# Shaping a nanobody against a fasciclin domain

We begin with a methionine, a greasy side chain on a strand, flanked by aspartates. It belongs to our target, a bacterial fasciclin domain-containing protein. Every structure and binding outcome we discuss is a computational estimate, and none has been measured.

Here is the target: MGFGLVSTSPSEAATKKHHRHHHHTAACNHLGNGIVGVASKNKDLTTTVTAIKKAGLVGALSGPGPLTVFAPTNEGWAKMPKDQREGLMNDPKRLKDVLTYHVVKGKFDAAALDGKRSIKTLEGQDLMLDNKDGKLIVDGCIVTTPDVKTSNGIVHLIDAVAMPERGK

And here is the starting nanobody: DVQLVESGGGLVQAGGSLGLSCAASGTTYYVIFMGWYRQAPGKQREMVATSTPSGITEYADSAKGRFTISRDNAKNTVYLQMNSLKPEDTAVYYCNYVTRQAGFPRQHYWGQGTQVTVSS

Folding the sequences together gives this model.
Amino acid sequence: MGFGLVSTSPSEAATKKHHRHHHHTAACNHLGNGIVGVASKNKDLTTTVTAIKKAGLVGALSGPGPLTVFAPTNEGWAKMPKDQREGLMNDPKRLKDVLTYHVVKGKFDAAALDGKRSIKTLEGQDLMLDNKDGKLIVDGCIVTTPDVKTSNGIVHLIDAVAMPERGK
Amino acid sequence: DVQLVESGGGLVQAGGSLGLSCAASGTTYYVIFMGWYRQAPGKQREMVATSTPSGITEYADSAKGRFTISRDNAKNTVYLQMNSLKPEDTAVYYCNYVTRQAGFPRQHYWGQGTQVTVSS
């Protein structure tokens, strides 16, 4: 019975514990430099952060990435009729589909997005890209603040909620 | 609702040119992209060319180098200039507008089509 595959000292366990530590400890409050942490500090993104929590996406958006997130501002959410917005916020499965439609694998700053026709989302459908009057357009939503850098990706603030197609 | 009116179709000899236009009325919140599709007898409708409002385009392989999509955003009109036409370009050509309203999925609008016939 030689050495098993589990041959760790306390110091080695301490250096490797971050993956178990994150999975076993409370919320990612100490990911202040990641997407969720940066979004949580932005007063214009409180509704989006609430939606991320309600959809159970904090863990997914706190991973190593890189991820690019198109985050609707509070004004962007307010463009949705109140009953529709509240109905969406109270339907975690549908909310997850809508929010993952705002998430792209990879690190795409505004320059990397310029001139692209479309980009595939985690939800599976494409966002359609354009540039109008010097502003990046994502699925008809205007990017109001591009290139918010985080430790695990980029956040672009948008002026409306993009909605994936249903059916087909 | 959005209504689309195509014009410019007709009969043309092979090697000739034809320009299509499509005027949109009743436009809603945002136009995401616009384009032209075609359907030949016994075939499925296929993309020919699309454009975003800013002019980011995509062409089917069969159209590249011969067809040019353009638009006049102020008139809500999209155009397809077709050059070096071949008999296999014979089809009904449909314009397509795709729009977004805040908080709603994309909506596709189609015209009734305009016939293009290319004689050999």

Numbering runs sequentially along each chain, without an antibody scheme. Each candidate is made from, and compared with, the best so far, our working design.

## Around the target's Asp139 and Glu165

Our first edit is R106A, in CDR3. The binder's Arg106 forms salt bridges with the target's Asp139 and Glu165, and hydrogen bonds with Tyr101 and the Asp126 backbone. The modelled interface is essentially unchanged, so we keep arginine. Alanine only grazes the target's Met163 and Glu165. Perhaps arginine's bonds just repay the cost of stripping water from its charge.

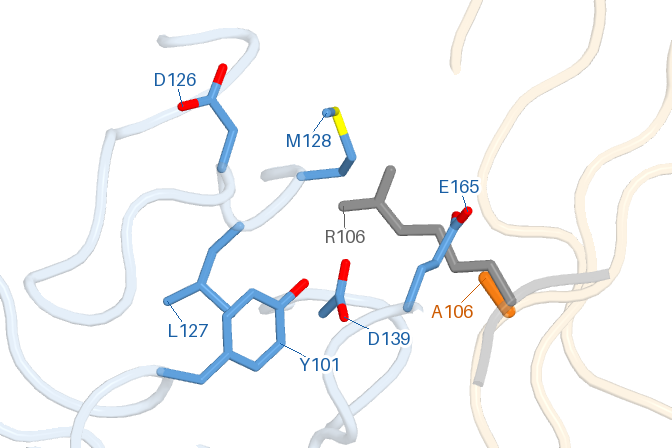
R106A near the target's Tyr101, Asp139 and Glu165, with the old side chain gray, the new one orange and target residues blue. Dashes in these pictures mark polar contacts in a single prediction; the text follows the consensus of the predictions, so the two can differ.

Now take I32E, in CDR1, where isoleucine rests against the target's Met128 and Asp139. The modelled interface deteriorates sharply. No reliable pose emerges, but a carboxylate would plausibly suit neither a nonpolar methionine nor another acid.

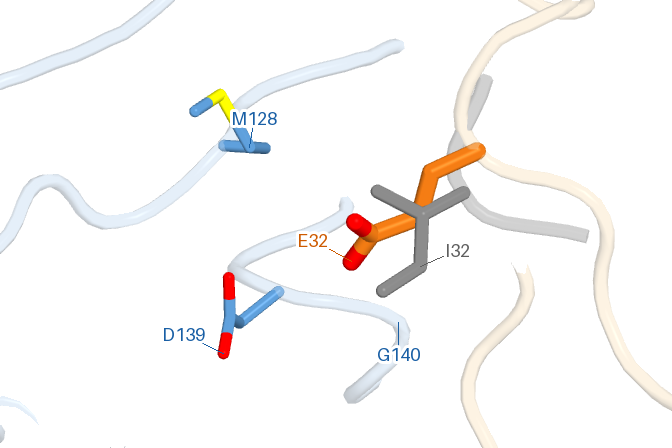
I32E beside the target's Met128, Asp139 and Gly140.

H108T replaces a CDR3 histidine that just brushes the target's Glu165. The modelled interface improves, and Thr108 enters the working design. It hydrogen bonds to Glu165 through both backbone and side chain. Nearby, the binder's Pro105 settles against the target's Glu165 and Arg166, while its Arg106 gains a backbone-to-backbone bond with the target's Met163. The smaller residue may let the loop sit closer.

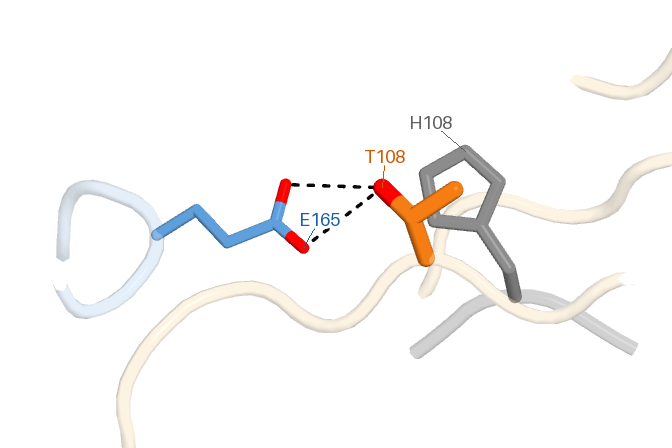
H108T beside the target's Glu165.

With R106Y we return to that arginine, now bonded to the target's Tyr101, Asp126, Asp139 and Met163. This edit is computed to be strongly unfavorable, and the binder cannot be placed with confidence. Since alanine was tolerated earlier, trouble fitting a rigid ring seems likelier than lost charge alone.

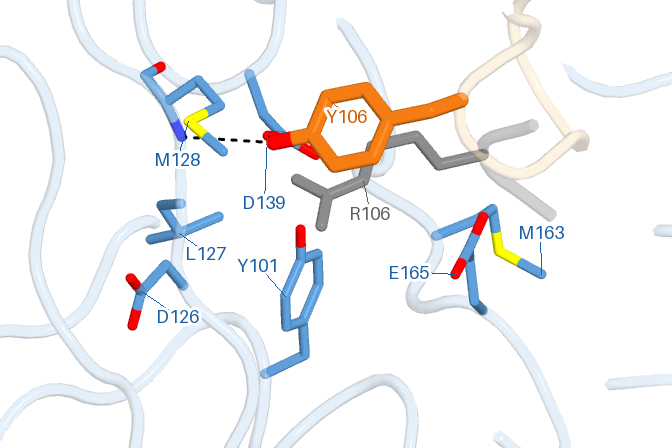
R106Y among the target's Tyr101, Asp126, Asp139 and Met163.

What about I32W, at the isoleucine lying against the target's Met128 and Asp139? The modelled interface deteriorates greatly. Tryptophan reaches the target's Met128, Asp130, Ile137 and Gly140, but the binder's Arg106 and Thr108 lose their backbone bonds to Met163 and Glu165. Its bulk may shift the binder, buying local contact at CDR3's expense.

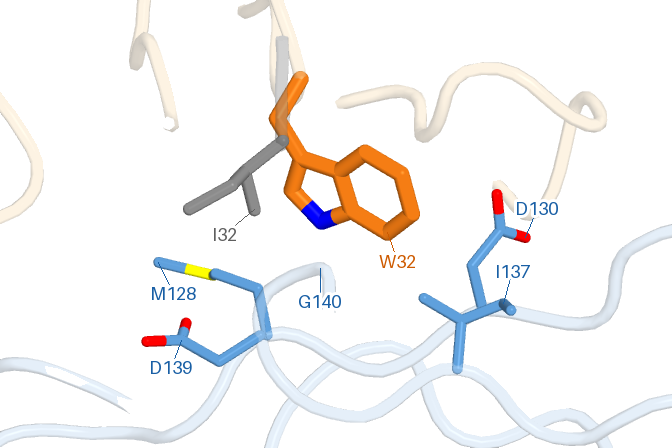
I32W near the target's Met128, Asp130, Ile137 and Gly140.

The next candidate pairs R100S with Q107Y in CDR3. Arg100 hydrogen bonds to the target backbone at Asp139 and Gly140, while Gln107 skims the target's Glu165. Together they are computed to be unfavorable. Serine scarcely reaches Asp139, and tyrosine still only skims Glu165, although the binder's Phe33 gains contact with the target's Arg117. The lost hydrogen bonds are a plausible cause, but we cannot separate the edits.

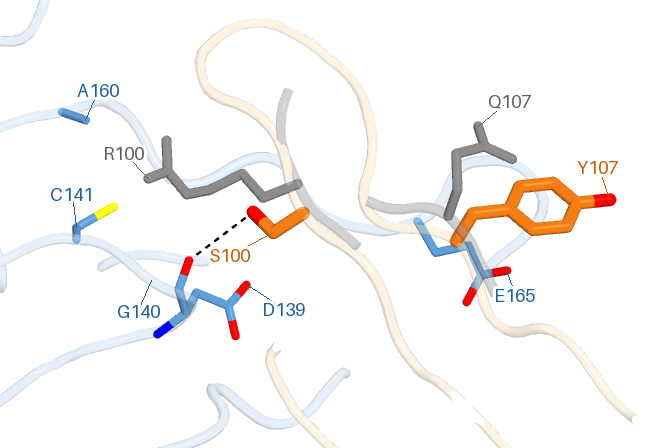
R100S and Q107Y with the target's Asp139, Gly140 and Glu165.

## The margins of the interface

T57I changes a CDR2 threonine that has no lasting contact with the target. Here the modelled interface deteriorates severely. Isoleucine makes no lasting contact either, so the contacts leave this result unexplained.

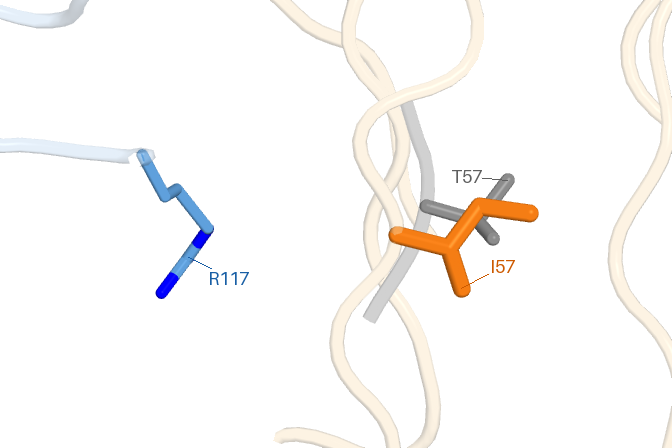
T57I with the target's Arg117.

Over in CDR1, Y30H replaces a tyrosine leaning on the target's Gly140. The edit is computed to be favorable, and His30 joins Thr108 in the working design. Histidine itself holds no steady contact. Instead, the binder's Val98 now meets the target's Met128, and its Arg100 bonds to the target backbone at Val161. Removing the tyrosine may allow CDR3 to seat better.

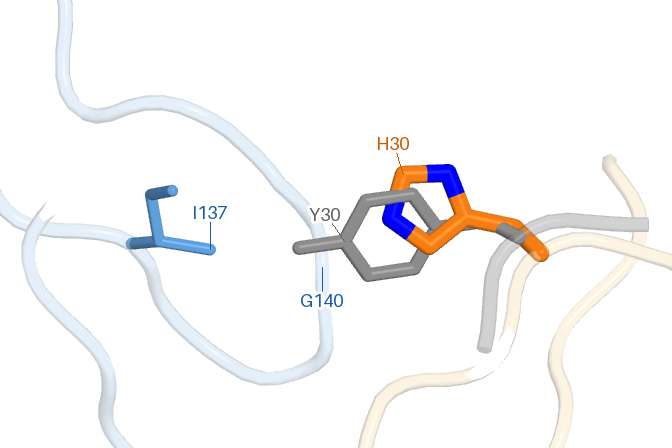
Y30H near the target's Ile137 and Gly140.

## The Asp130 strand and the Gln84 helix

Consider S54H, in CDR2. Serine hydrogen bonds to the target's Asp130 through backbone and side chain, and also to the Asn131 backbone. The modelled interface holds level, and the working design keeps serine. Histidine preserves the Asp130 bonds and lies along Asp130, Asn131 and Lys132, but gives up the Asn131 bond, apparently an even trade.

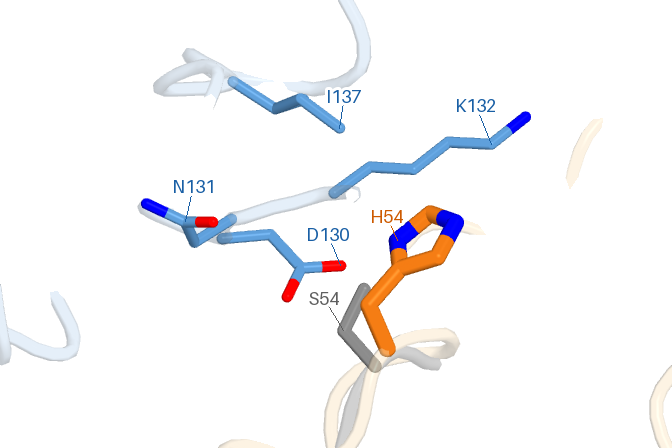
S54H beside the target's Asp130, Asn131 and Lys132.

F104Y adds a hydroxyl to the CDR3 ring that sits against the target's Gln84, on a helix. We see little change in the modelled interface, so phenylalanine stays. Tyrosine makes the same contact, suggesting that the shared ring does the work.

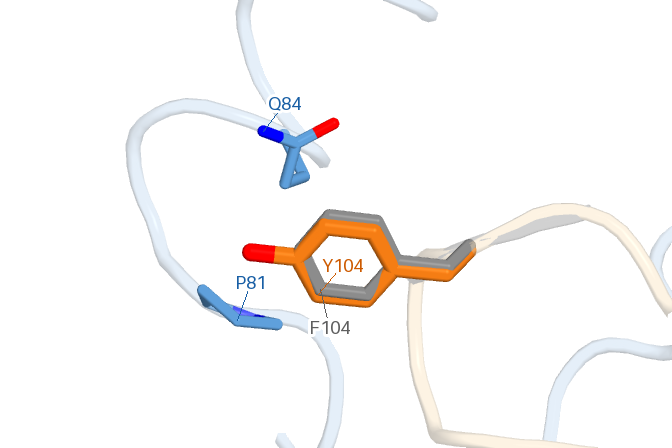
F104Y near the target's Pro81 and Gln84.

Back in CDR2, T52H and S54F arrive together. Both original residues hydrogen bond to the target's Asp130, and the serine also bonds to Asn131. The pair is computed to be highly unfavorable, with no dependable pose to inspect. Replacing small hydroxyl-bearing side chains with rings may crowd the strand, though either edit could be responsible.

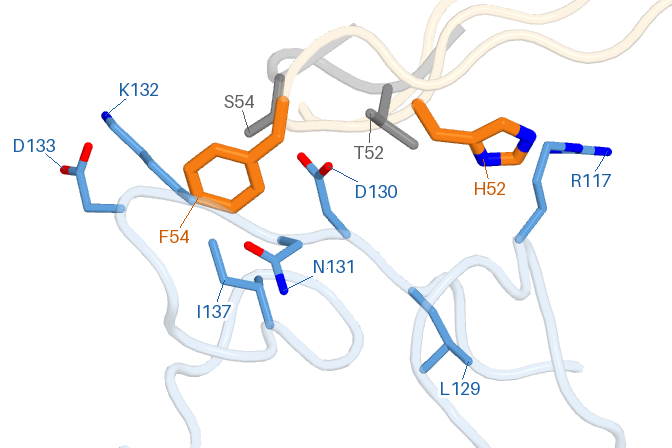
T52H and S54F, laid onto the earlier design's pose, near the target's Arg117, Asp130 and Asn131.

## From Asp139 to Arg166

I32L swaps in an isomer at a position that now touches the target's Asp139. The modelled interface deteriorates by a wide margin. Leucine keeps that contact, and the binder's Phe104 picks up the target's Pro81. However, the binder's Val98 leaves Met128, and its Pro105 leaves Glu165 and Arg166. With glutamate and tryptophan also faring badly, we can infer that isoleucine's particular shape helps position the binder.

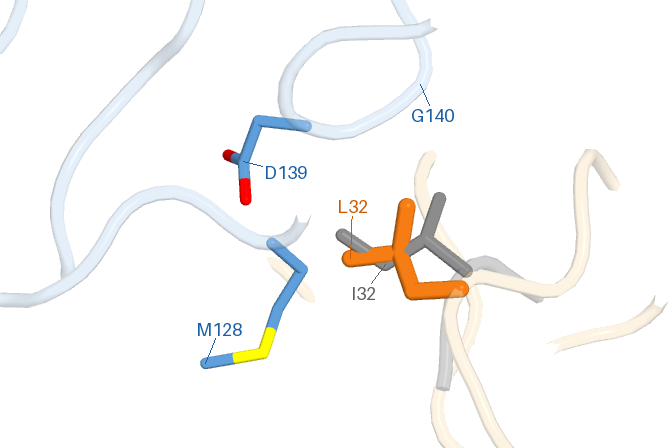
I32L beside the target's Met128, Asp139 and Gly140.

Next come P105Q and R106Y together. The proline rests on the target's Glu165 and Arg166, while the arginine bonds to Tyr101, Asp126, Asp139 and Met163. This candidate is computed to be very unfavorable and yields no trustworthy pose. R106Y was already damaging alone, so we learn little about glutamine except that it offers no rescue.

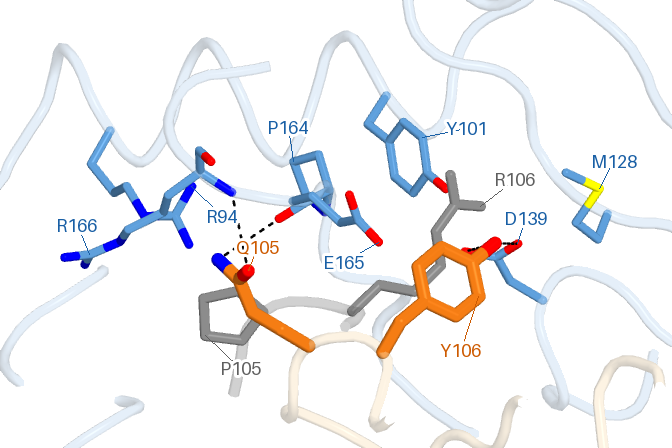
P105Q and R106Y among the target's Tyr101, Asp139, Glu165 and Arg166.

## Beside Asn131 and Gly140

S54T adds a methyl group to the serine bonded to the target's Asp130 and Asn131. The modelled interface stays about the same, and the edit is not carried forward. Threonine retains the bonds and nestles against Asp130, Asn131 and Lys132, so extra contact here seems to count for little.

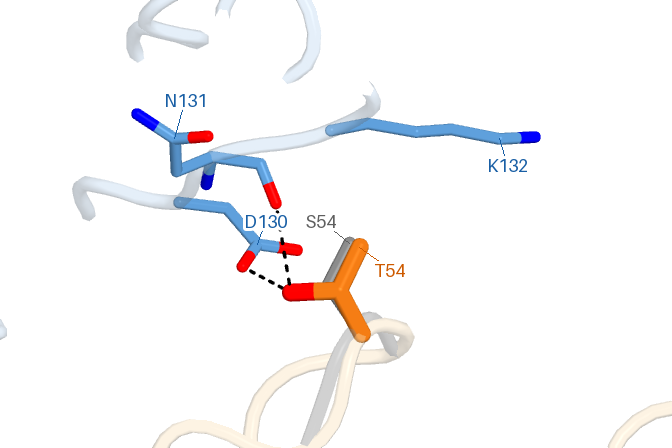
S54T beside the target's Asp130, Asn131 and Lys132.

Now we have H30E with S54H. The binder's His30 has no stable partner, while its Ser54 bonds to the target's Asp130 and Asn131. The modelled interface improves, and both edits enter the working design. Glu30 lightly brushes the target's Gly140, and His54 bonds to Asp130 while lying along Asp130, Asn131 and Lys132. Because S54H alone was neutral, the gain appears to need Glu30, by itself or with His54. Its faint contact does not explain why.

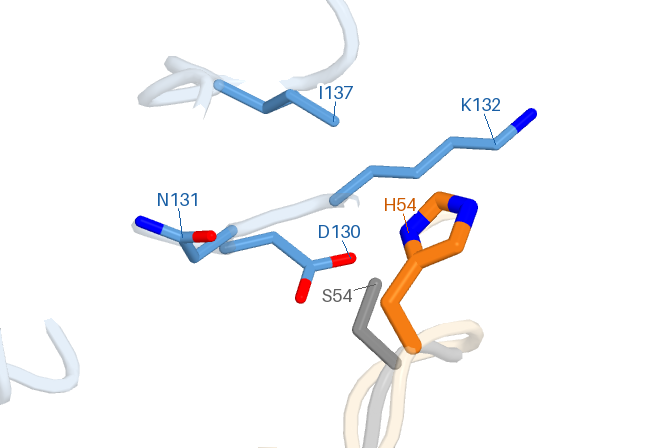
S54H with the target's Asp130, Asn131, Lys132 and Ile137.

## The whole interface

That candidate is our best overall, carrying Y30E, S54H and H108T relative to the start. Its interface is predicted with confidence and computed to be far more favorable than the original.

Here is its sequence: DVQLVESGGGLVQAGGSLGLSCAASGTTYEVIFMGWYRQAPGKQREMVATSTPHGITEYADSAKGRFTISRDNAKNTVYLQMNSLKPEDTAVYYCNYVTRQAGFPRQTYWGQGTQVTVSS

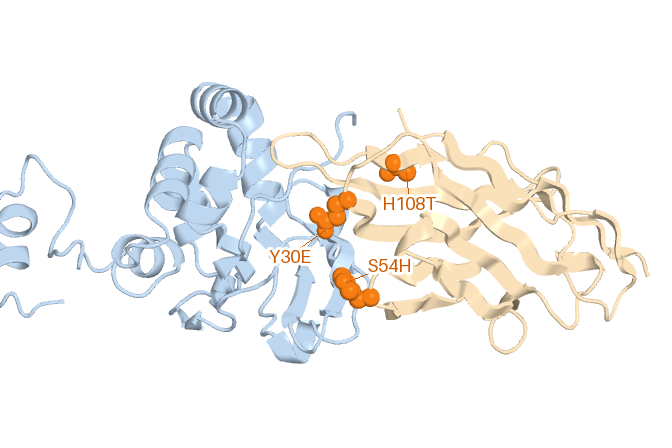
The final complex, with the target pale blue, the binder pale orange and side chains that differ from the start as orange spheres.

So what does this target want? Around its Met128 and Asp139, the predictions favor closely fitted nonpolar side chains: the binder's Phe33, Val98 and specifically isoleucine at 32. In CDR2, the favored design offers Thr52 to the target's Asp130 and Glu58 to its Arg117. Binder position 54 accepts serine, threonine or histidine, all able to hydrogen bond.

In CDR3, the predictions favor a small hydroxyl-bearing residue, Thr108, facing the target's Glu165, with Pro105 alongside. Arg100 reaches the target backbone, and either phenylalanine or tyrosine serves at 104. Arg106 is well connected, although alanine matched it in the starting design. At position 30, glutamate is favored in company with His54.

The predictions argue against tyrosine at 106, paired rings at 52 and 54, isoleucine at 57, and a change of charge, bulk or branching at 32. Above all, they favor side chains that let CDR3 stay seated against the target.